Nanobody mutations against type III pantothenate kinase from Alphaproteobacteria

Target: MLLVIDGGNTNIVFGLRQGKDQFLNWRKSTDPAFTADDYASWLAFHLKSHDYTFADITGIMISTVVPETLPALRRFAGRYIDAPCYVLTADDLSHGVTIAIDKPEQAGADRIANAAAVSSIYACPSIVIDFGTATTFDYISGEGEYCGGVISPGVNLSIDALYQAAARLPLIDPAHWHKDLPIIGKTTIAAMNSGLFFGYISLFEGIVARIKDNANAPDATVVATGGLGAIFCDASPIINIYDPTLTLKGLAIIFERQQVTL

Starting nanobody binder, numbered sequentially: QVQLVESGGGLVQAEGSLRLSCLVSGDTKGYASIGWYRQAPGKQREFVARIEYNGNTSYADSVRGRFTISKDNSKKTLYLQMGSLQPEDTAVYYCRLSKDRPYWGQGTQVTVSS

Backbone model:
Amino acid sequence: MLLVIDGGNTNIVFGLRQGKDQFLNWRKSTDPAFTADDYASWLAFHLKSHDYTFADITGIMISTVVPETLPALRRFAGRYIDAPCYVLTADDLSHGVTIAIDKPEQAGADRIANAAAVSSIYACPSIVIDFGTATTFDYISGEGEYCGGVISPGVNLSIDALYQAAARLPLIDPAHWHKDLPIIGKTTIAAMNSGLFFGYISLFEGIVARIKDNANAPDATVVATGGLGAIFCDASPIINIYDPTLTLKGLAIIFERQQVTL
Amino acid sequence: QVQLVESGGGLVQAEGSLRLSCLVSGDTKGYASIGWYRQAPGKQREFVARIEYNGNTSYADSVRGRFTISKDNSKKTLYLQMGSLQPEDTAVYYCRLSKDRPYWGQGTQVTVSS
């Protein structure tokens, strides 16, 4: 089975591919102090709960946007798993994504993975919204090219900023958000929920509209990923597809590309 | 680097058939797809057909059912079998391989007479 590792600023996601479109996946907090043996102990527990061992892993693809975590991840893979291992953007490998921005080296591995997934699985042109630590919007051309995008503050960062900005304001829990929230809040909590939830919907709807207009792509497919994407997909019709494993699929596609030549 | 050389273009009467070939050389490890595009005089280059690295095929609506894309890995050759040709299929046909960047052939002319 293929193991894919998506290392983000807040969490590292370990995905074990079960089939074409299926992953077992586990999250841990991103911690640069975590050792190879710490990763092994943690993952071995989760594998065992599904009757798997490291011997069942036949390939590894690593992506991380936190370079400090990479040495321990590489050592973990090399010490505990006897299988081909690739590190997106750190190894000299072709990912099959044309990067059409001014400084191609600035394309993050997560963005490259998302572009590979969308161009292989869904229609192009497309806009990818990743509701992560930051909320990112990436335009993928009709040719499947990564053309650049937009970076906005993430939902949780915005919640935390409002909590920190004023004494006696509560910390908002987005788990209670839904499309039928009242827009005019009659309590402080209701007003905060409205501003955060509907304000964020207005943010991503406005950005998507501007990208579609600028790229002359009014019919671009909008694909959302990230933890809060389900709530926003339910609340806004501009999101055509919610795929919570989009990045993992992209990493698997890039790994498969390393196994073939024409 | 990757090099692409098209062949098999020419003049054909309407309702006729033609097979294009694209010989691929160089390092193709990690490629995403290989396919055909075409450009008629005064028009933008348009997608015709593509084979993904995993064998999945896609076709433009204008050619679906008339054109068949295939490849022969042992000969490193991509093919486009064109049937039921019409004058609007007249174009320069380009082979394209997507990898770290797009690689293009020089093109081969197809002319369909009425």
């Amino acid at each position: 089975m293929l193991l894919v590792i998506d290392g983000g600023n807040t969490n590292i996601v370990f995905g074990l591919r079960q089939g074409k479109d299926q992953f077992l996946n586990w999250r841990k907090s991103t911690d640069p102090a975590f050792t190879a043996d710490d990763y092994a102990s943690w993952l071995a527990f989760h594998l065992k709960s599904h009757d798997y061992t490291f011997a069942d892993i036949t390939g590894i693809m690593i992506s991380t946007v936190v370079p400090e975590t990479l040495p321990a991840l590489r050592r973990f893979a090399g010490r505990y798993i006897d299988a081909p291992c690739y590190v997106l953007t750190a190894d000299d490998l072709s990912h099959g994504v044309t990067i059409a921005i001014d400084k191609p080296e600035q394309a993050g591995a997560d963005r490259i993975a998302n572009a590979a997934a969308v161009s292989s699985i869904y229609a192009c042109p497309s806009i990818v919204i990743d509701f992560g630590t930051a909320t990112t919007f990436d335009y993928i051309s009709g040719e499947g090219e990564y053309c650049g995008g937009v970076i906005s503050p993430g939902v949780n960062l915005s919640i935390d900023a409002l909590y920190q900005a004023a004494a006696r304001l509560p910390l908002i829990d987005p788990a209670h958000w839904h499309k039928d929230l009242p827009i005019i809040g009659k309590t402080t909590i209701a007003a905060m929920n409205s501003g955060l939830f509907f304000g964020y919907i207005s943010l991503f709807e406005g950005i998507v509209a501007r990208i579609k207009d600028n790229a002359n792509a009014p019919d671009a497919t909008v694909v959302a990923t990230g933890g809060l994407g389900a709530i926003f997909c339910d609340a806004s019709p501009i999101i055509n597809i919610y795929d919570p494993t989009l990045t993992l699929k992209g990493l698997a596609i890039i790994f498969e590309r390393q196994q073939v030549t024409l | 680097q990757v090099q692409l050389v098209e062949s098999g273009g020419g003049l054909v009467q309407a309702e006729g058939s033609l097979r294009l070939s694209c010989l691929v050389s160089g390092d193709t490890k990690g490629y995403a797809s290989i396919g055909w595009y075409r450009q008629a005089p005064g028009k933008q280059r348009e997608f015709v057909a593509r084979i993904e690295y995993n064998g999945n095929t896609s076709y433009a609506d204008s050619v679906r059912g008339r054109f068949t894309i295939s490849k022969d890995n042992s000969k490193k050759t991509l093919y486009l079998q064109m049937g039921s040709l019409q004058p609007e299929d007249t174009a320069v046909y380009y082979c394209r391989l997507s990898k770290d960047r797009p690689y293009w052939g020089q093109g081969t002319q197809v002319t369909v007479s009425s």

All structures and binding effects here were computed, and however plausible, none was measured.

Trial 1 made Y31F+D100N in the starting design, the initial reference. Binder Y31 in CDR1 lay against target T261 and L262, while D100 in CDR3 only grazed target S94, V97 and T98. The pair was predicted to strengthen binding and became the reference. F31 kept the same packing, and N100 hydrogen-bonded to target H95 and the backbone of L93, H95 and G96. Unlike aspartate, asparagine can donate to backbone carbonyls, a likely advantage, though neither mutation was tested alone.

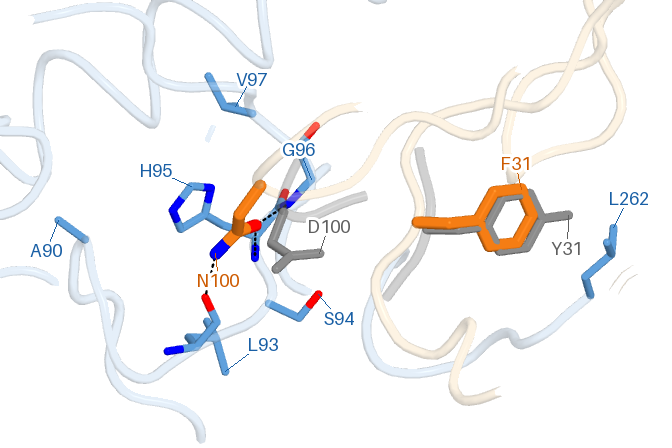
D100N and Y31F beside target L93, H95, G96 and L262, with old side chains gray, new ones orange and target residues blue. Each close-up shows one of several predicted models, with close polar atoms joined by dashes; a bond that most other predictions lack is treated as absent in the text.

Trial 2 made G30Y in CDR1, where the glycine formed backbone hydrogen bonds with target G96 and R257. The variant was expected to bind far more weakly than the reference. It could not be placed reliably on the target, perhaps because such close backbone contact left no room for a side chain.

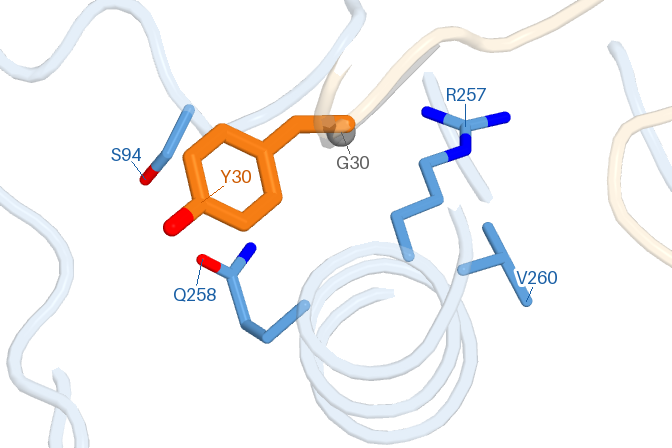
G30Y near target S94, R257, Q258 and V260.

Trial 3 made G30N+K99F+N100L. Binder G30 bridged target G96 and R257, K99 in CDR3 bonded through its backbone to target T98, and N100 held the loop around target H95. In the prediction, this looked like a large step backward. No dependable binding mode emerged. Losing the glycine might have sufficed, but leucine also lacked the amide of N100.

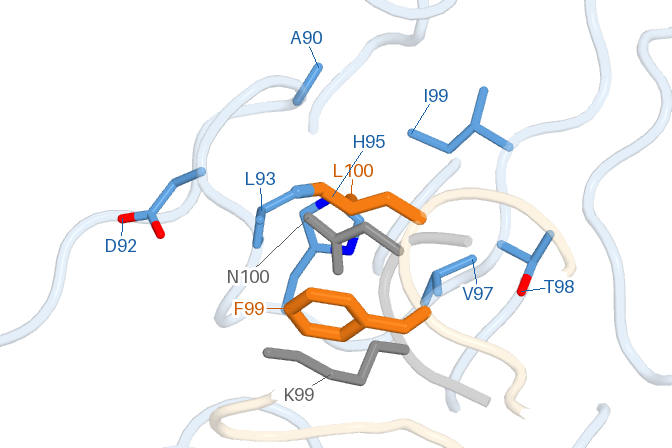
N100L and K99F near target L93, H95 and T98.

Trial 4 made Y53H+K99H+N100Y. Binder Y53 in CDR2 rested on target I253, E256, R257 and V260 and hydrogen-bonded to E256, while K99 and N100 bound target T98 and the H95 loop. The predicted effect on affinity was strongly detrimental. H99 kept its backbone bonds and H53 the E256 bond, but the smaller ring lost target I253 and V260. Y100 merely leaned on target L93, and its missing hydrogen bonds probably contributed.

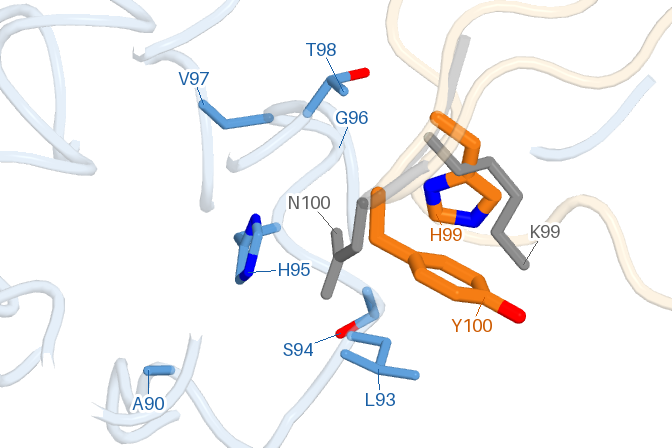
N100Y and K99H near target L93, S94, H95 and T98.

Trial 5 made K99S, at a lysine that held target T98 only through its backbone. The mutation strengthened predicted binding and joined the reference. S99 kept those bonds and added none, so the contacts did not explain the gain. Shedding a long, flexible side chain may have helped.

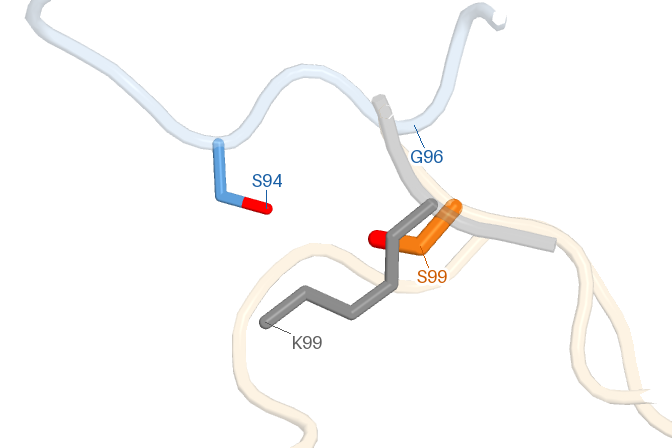
K99S near target S94 and G96.

Trial 6 made N100S+R101L in CDR3. Binder N100 bonded to target L93, H95 and G96, whereas R101 only brushed target T98. One would expect this variant to bind much more weakly than the reference. L101 remained peripheral, S100 held only target L93, and binder G30 lost its bond to target G96. Serine was probably too short to replace the amide.

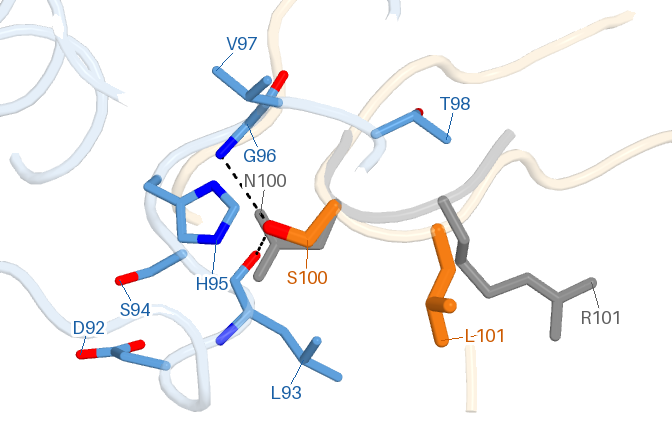
N100S and R101L near target L93, H95, G96 and T98.

Trial 7 made K29F+S99L. Binder K29 in CDR1 lay against target Q258 and bonded through its backbone to target S94, while S99 paired with target T98. The modelled mutant looked like a major setback. Its position on the target was uncertain, leaving unclear which hydrophobic replacement was responsible.

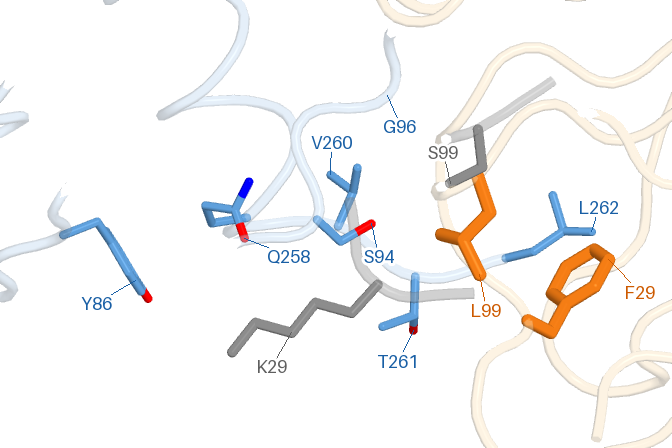
S99L and K29F, laid onto the earlier design's pose, near target S94, Q258 and T261.

Trial 8 made K29T+Y53R. Binder K29 touched target S94 and Q258, and Y53 covered I253, E256 and R257 on a target helix. The computed effect on affinity was sharply negative. T29 made only glancing contact, and R53 bonded to the backbone of target R257 and V260 but left I253 and E256. Arginine seemed a poor substitute for a ring lying along the helix, though K29T may have shared the cost.

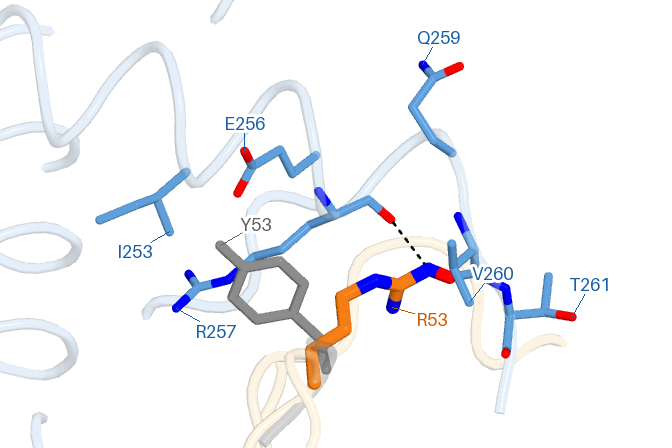
Y53R near target I253, E256, R257 and V260.

Trial 9 made Y53F+S99Y. Binder Y53 hydrogen-bonded to target E256, and the backbone of S99 to target T98. Together the mutations greatly weakened predicted binding. F53 still packed on the helix but had no hydroxyl for E256. Y99 gained a bond to target S94 while binder K29 lost its own, so either the missing hydroxyl or the added bulk could have mattered.

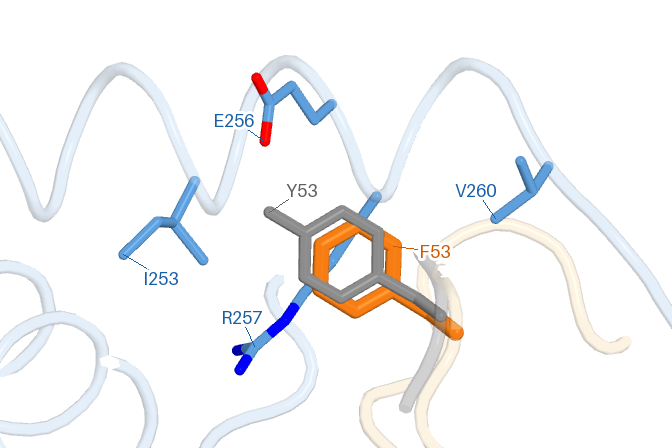
Y53F near target I253, E256, R257 and V260.

Trial 10 made K29R+F31M+S99T. Binder K29 touched target S94 and Q258, F31 rested on target T261 and L262, and S99 paired with target T98. The variant was expected to bind more tightly and became the reference. R29 and M31 made only light contact, and T99 kept the backbone bonds. Binder L97 took over from framework residues against target L262, N100 reached the backbone of target A90, and R101 settled on target P104. Better seating of CDR3 was a plausible cause, with no single mutation creditable.

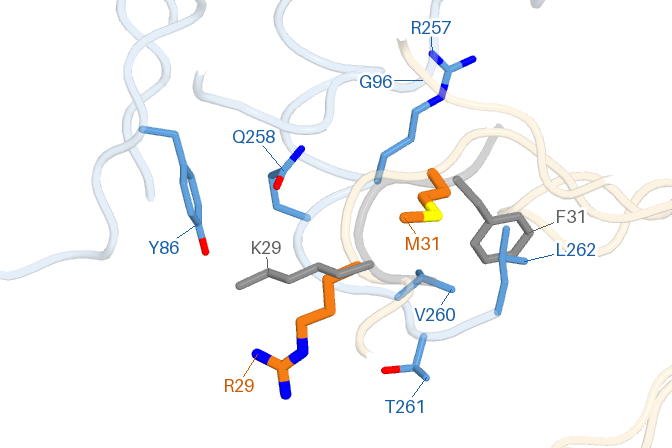
K29R and F31M near target G96, R257, Q258 and L262.

Trial 11 made N100S alone. The asparagine now bonded to target A90, L93, H95, G96 and I99. As modelled, the mutant was a big step backward. Only the backbone bond to I99 survived, and binder R101 stopped packing on target P104, suggesting that the amide anchored CDR3.

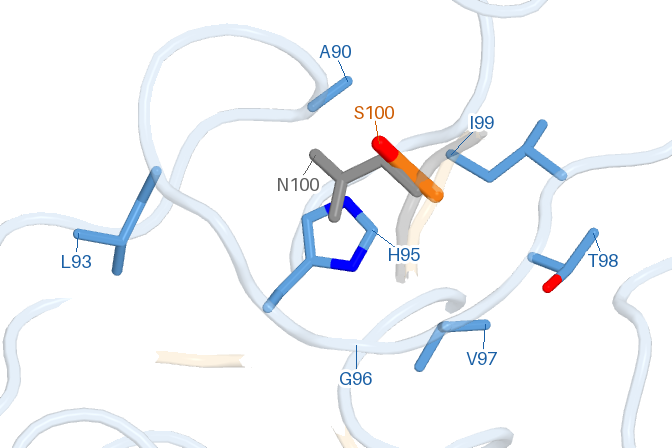
N100S near target A90, L93, H95, G96 and I99.

Trial 12 made S98R in CDR3, where the serine scarcely met target G96. The predicted effect on affinity was highly unfavorable. R98 bonded to the backbone of target E143, but binder L97, N100 and R101 lost contacts with target L262, A90 and P104, respectively. Fitting the long side chain apparently unseated the loop.

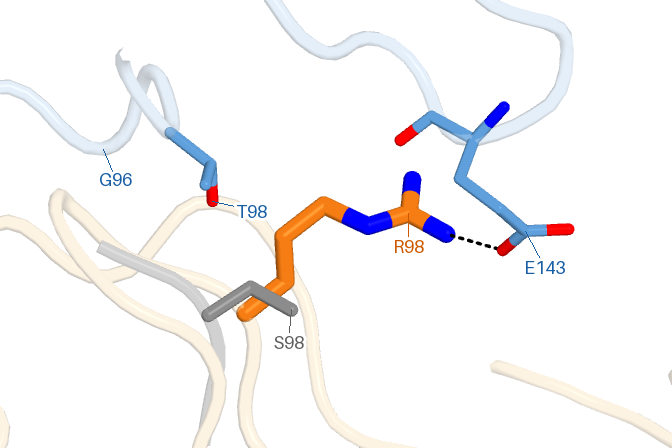
S98R near target G96, T98 and E143.

Trial 13 made R29L. The arginine lightly touched target S94, R257, Q258, V260 and T261. The mutation was predicted to weaken binding severely. No trustworthy complex was obtained. Such faint contacts hardly explained this, though a long, charged side chain may have suited these mostly polar surroundings.

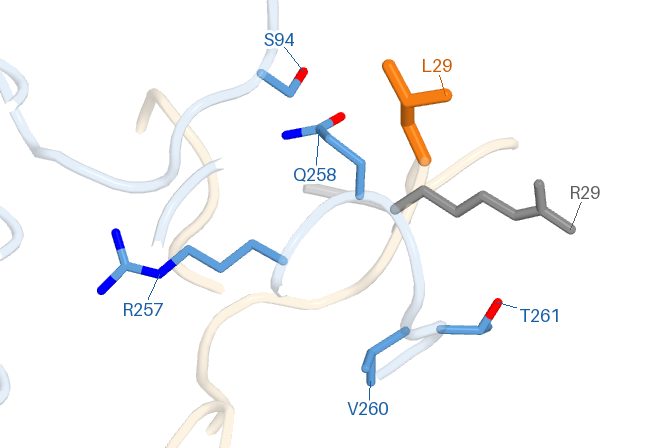
R29L, laid onto the earlier design's pose, near target S94, R257 and Q258.

Trial 14 made T99Y, at the threonine whose backbone paired with target T98. One would expect far weaker binding than with the reference. Y99 kept that pairing and added a bond to target S94, but binder T28 and L97 lost their packing on target L262, and N100 its bond to target A90. The rigid ring probably shifted the binder.

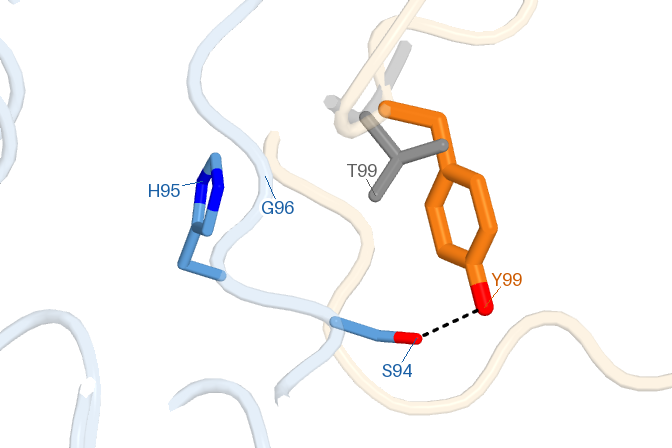
T99Y near target S94, H95 and G96.

Trial 15 made R29S+R101F. Binder R29 skimmed the target around Q258, and R101 formed a salt bridge with target D91 and lay on P104. By prediction, the mutant looked much poorer. S29 stayed in slight contact, and F101 kept P104 but could not pair with D91. Either lost charge might have been responsible.

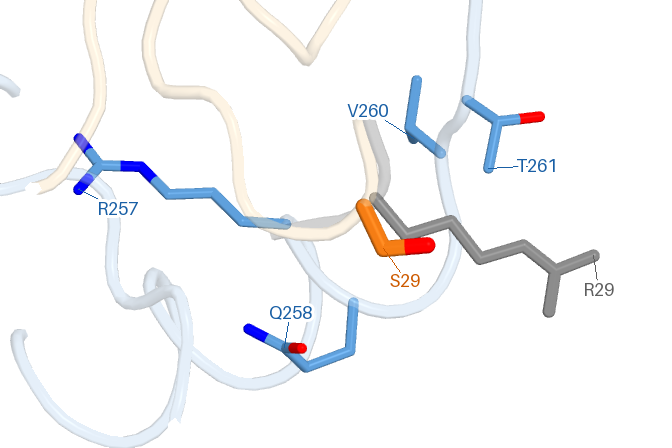
R29S near target R257, Q258, V260 and T261.

Trial 16 made R29Y+R96S+L97E. Binder R29 sat near target Q258, while in CDR3 R96 formed a salt bridge with target E145 and L97 packed against target L262. The expected effect on affinity was very damaging. The binder had no reliable placement. Removing an ion pair, putting charge against a leucine and altering position 29 were all possible causes.

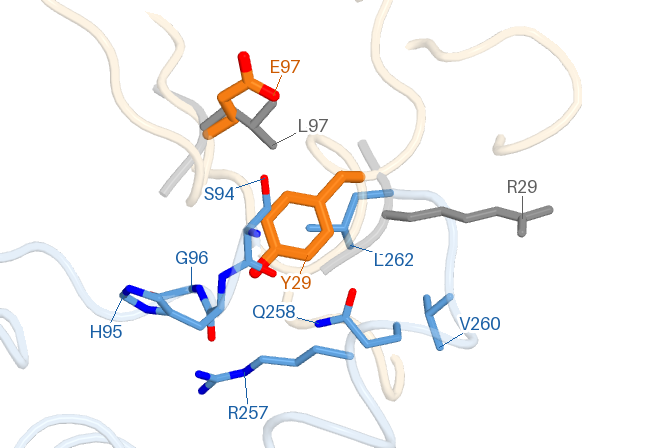
R29Y and L97E, laid onto the earlier design's pose, near target R257, Q258 and L262.

Trial 17 made S33H+Y53H+N100D. Binder S33 in CDR1 grazed target L262, Y53 covered target I253, E256 and R257, and N100 held the H95 loop. The combination greatly weakened modelled binding. H33 just reached target E143, H53 lost target I253, and D100 bonded only to target S94. Losing the amide's donor group likely contributed, consistent with trial 1.

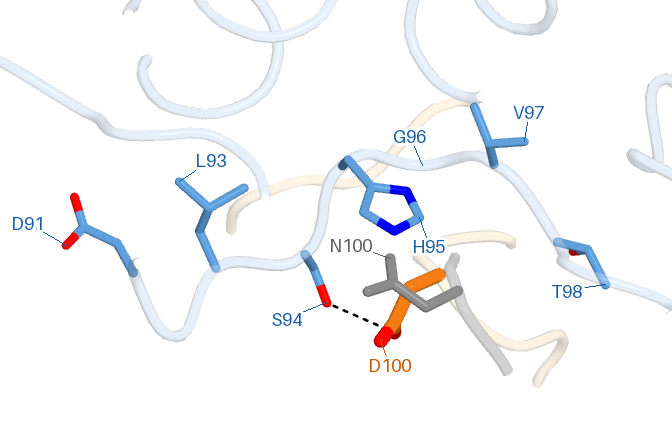
N100D near target L93, S94, H95 and G96.

The best design came from trial 10 and carried K29R+Y31M+K99T+D100N relative to the start. It was predicted to bind far better than the starting design, with a confidently modelled interface.

Final binder: QVQLVESGGGLVQAEGSLRLSCLVSGDTRGMASIGWYRQAPGKQREFVARIEYNGNTSYADSVRGRFTISKDNSKKTLYLQMGSLQPEDTAVYYCRLSTNRPYWGQGTQVTVSS

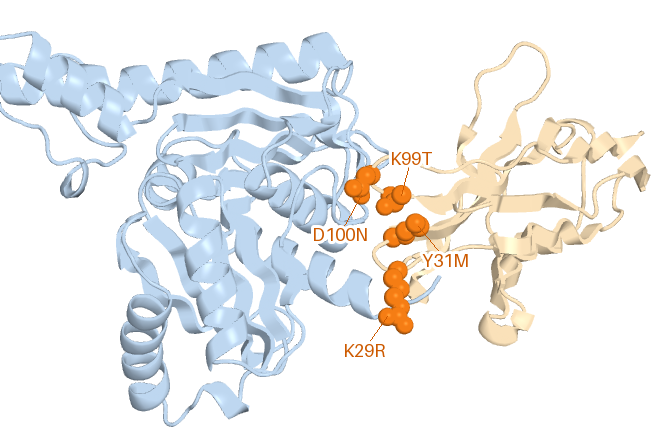
The final complex, with the target pale blue, the binder pale orange and side chains differing from the start as orange spheres.

Overall, the predictions favored a binder that hydrogen-bonded to the exposed backbone of the target's A90 to I99 loop. That meant asparagine at binder position 100, glycine at 30, small serine or threonine at 99, and serine over arginine at 98. Position 29 did best with a long, basic side chain. With less direct evidence, they favored binder Y53 on the target helix at I253, E256 and R257, and binder T28 and L97 against target L262. Binder R50, R96 and R101 supplied positive charges for target E143, E145 and D91, respectively. The changes to avoid were replacing N100 or G30, putting hydrophobic residues at 29, and adding rings at 99 or a long side chain at 98, even where these offered a new hydrogen bond.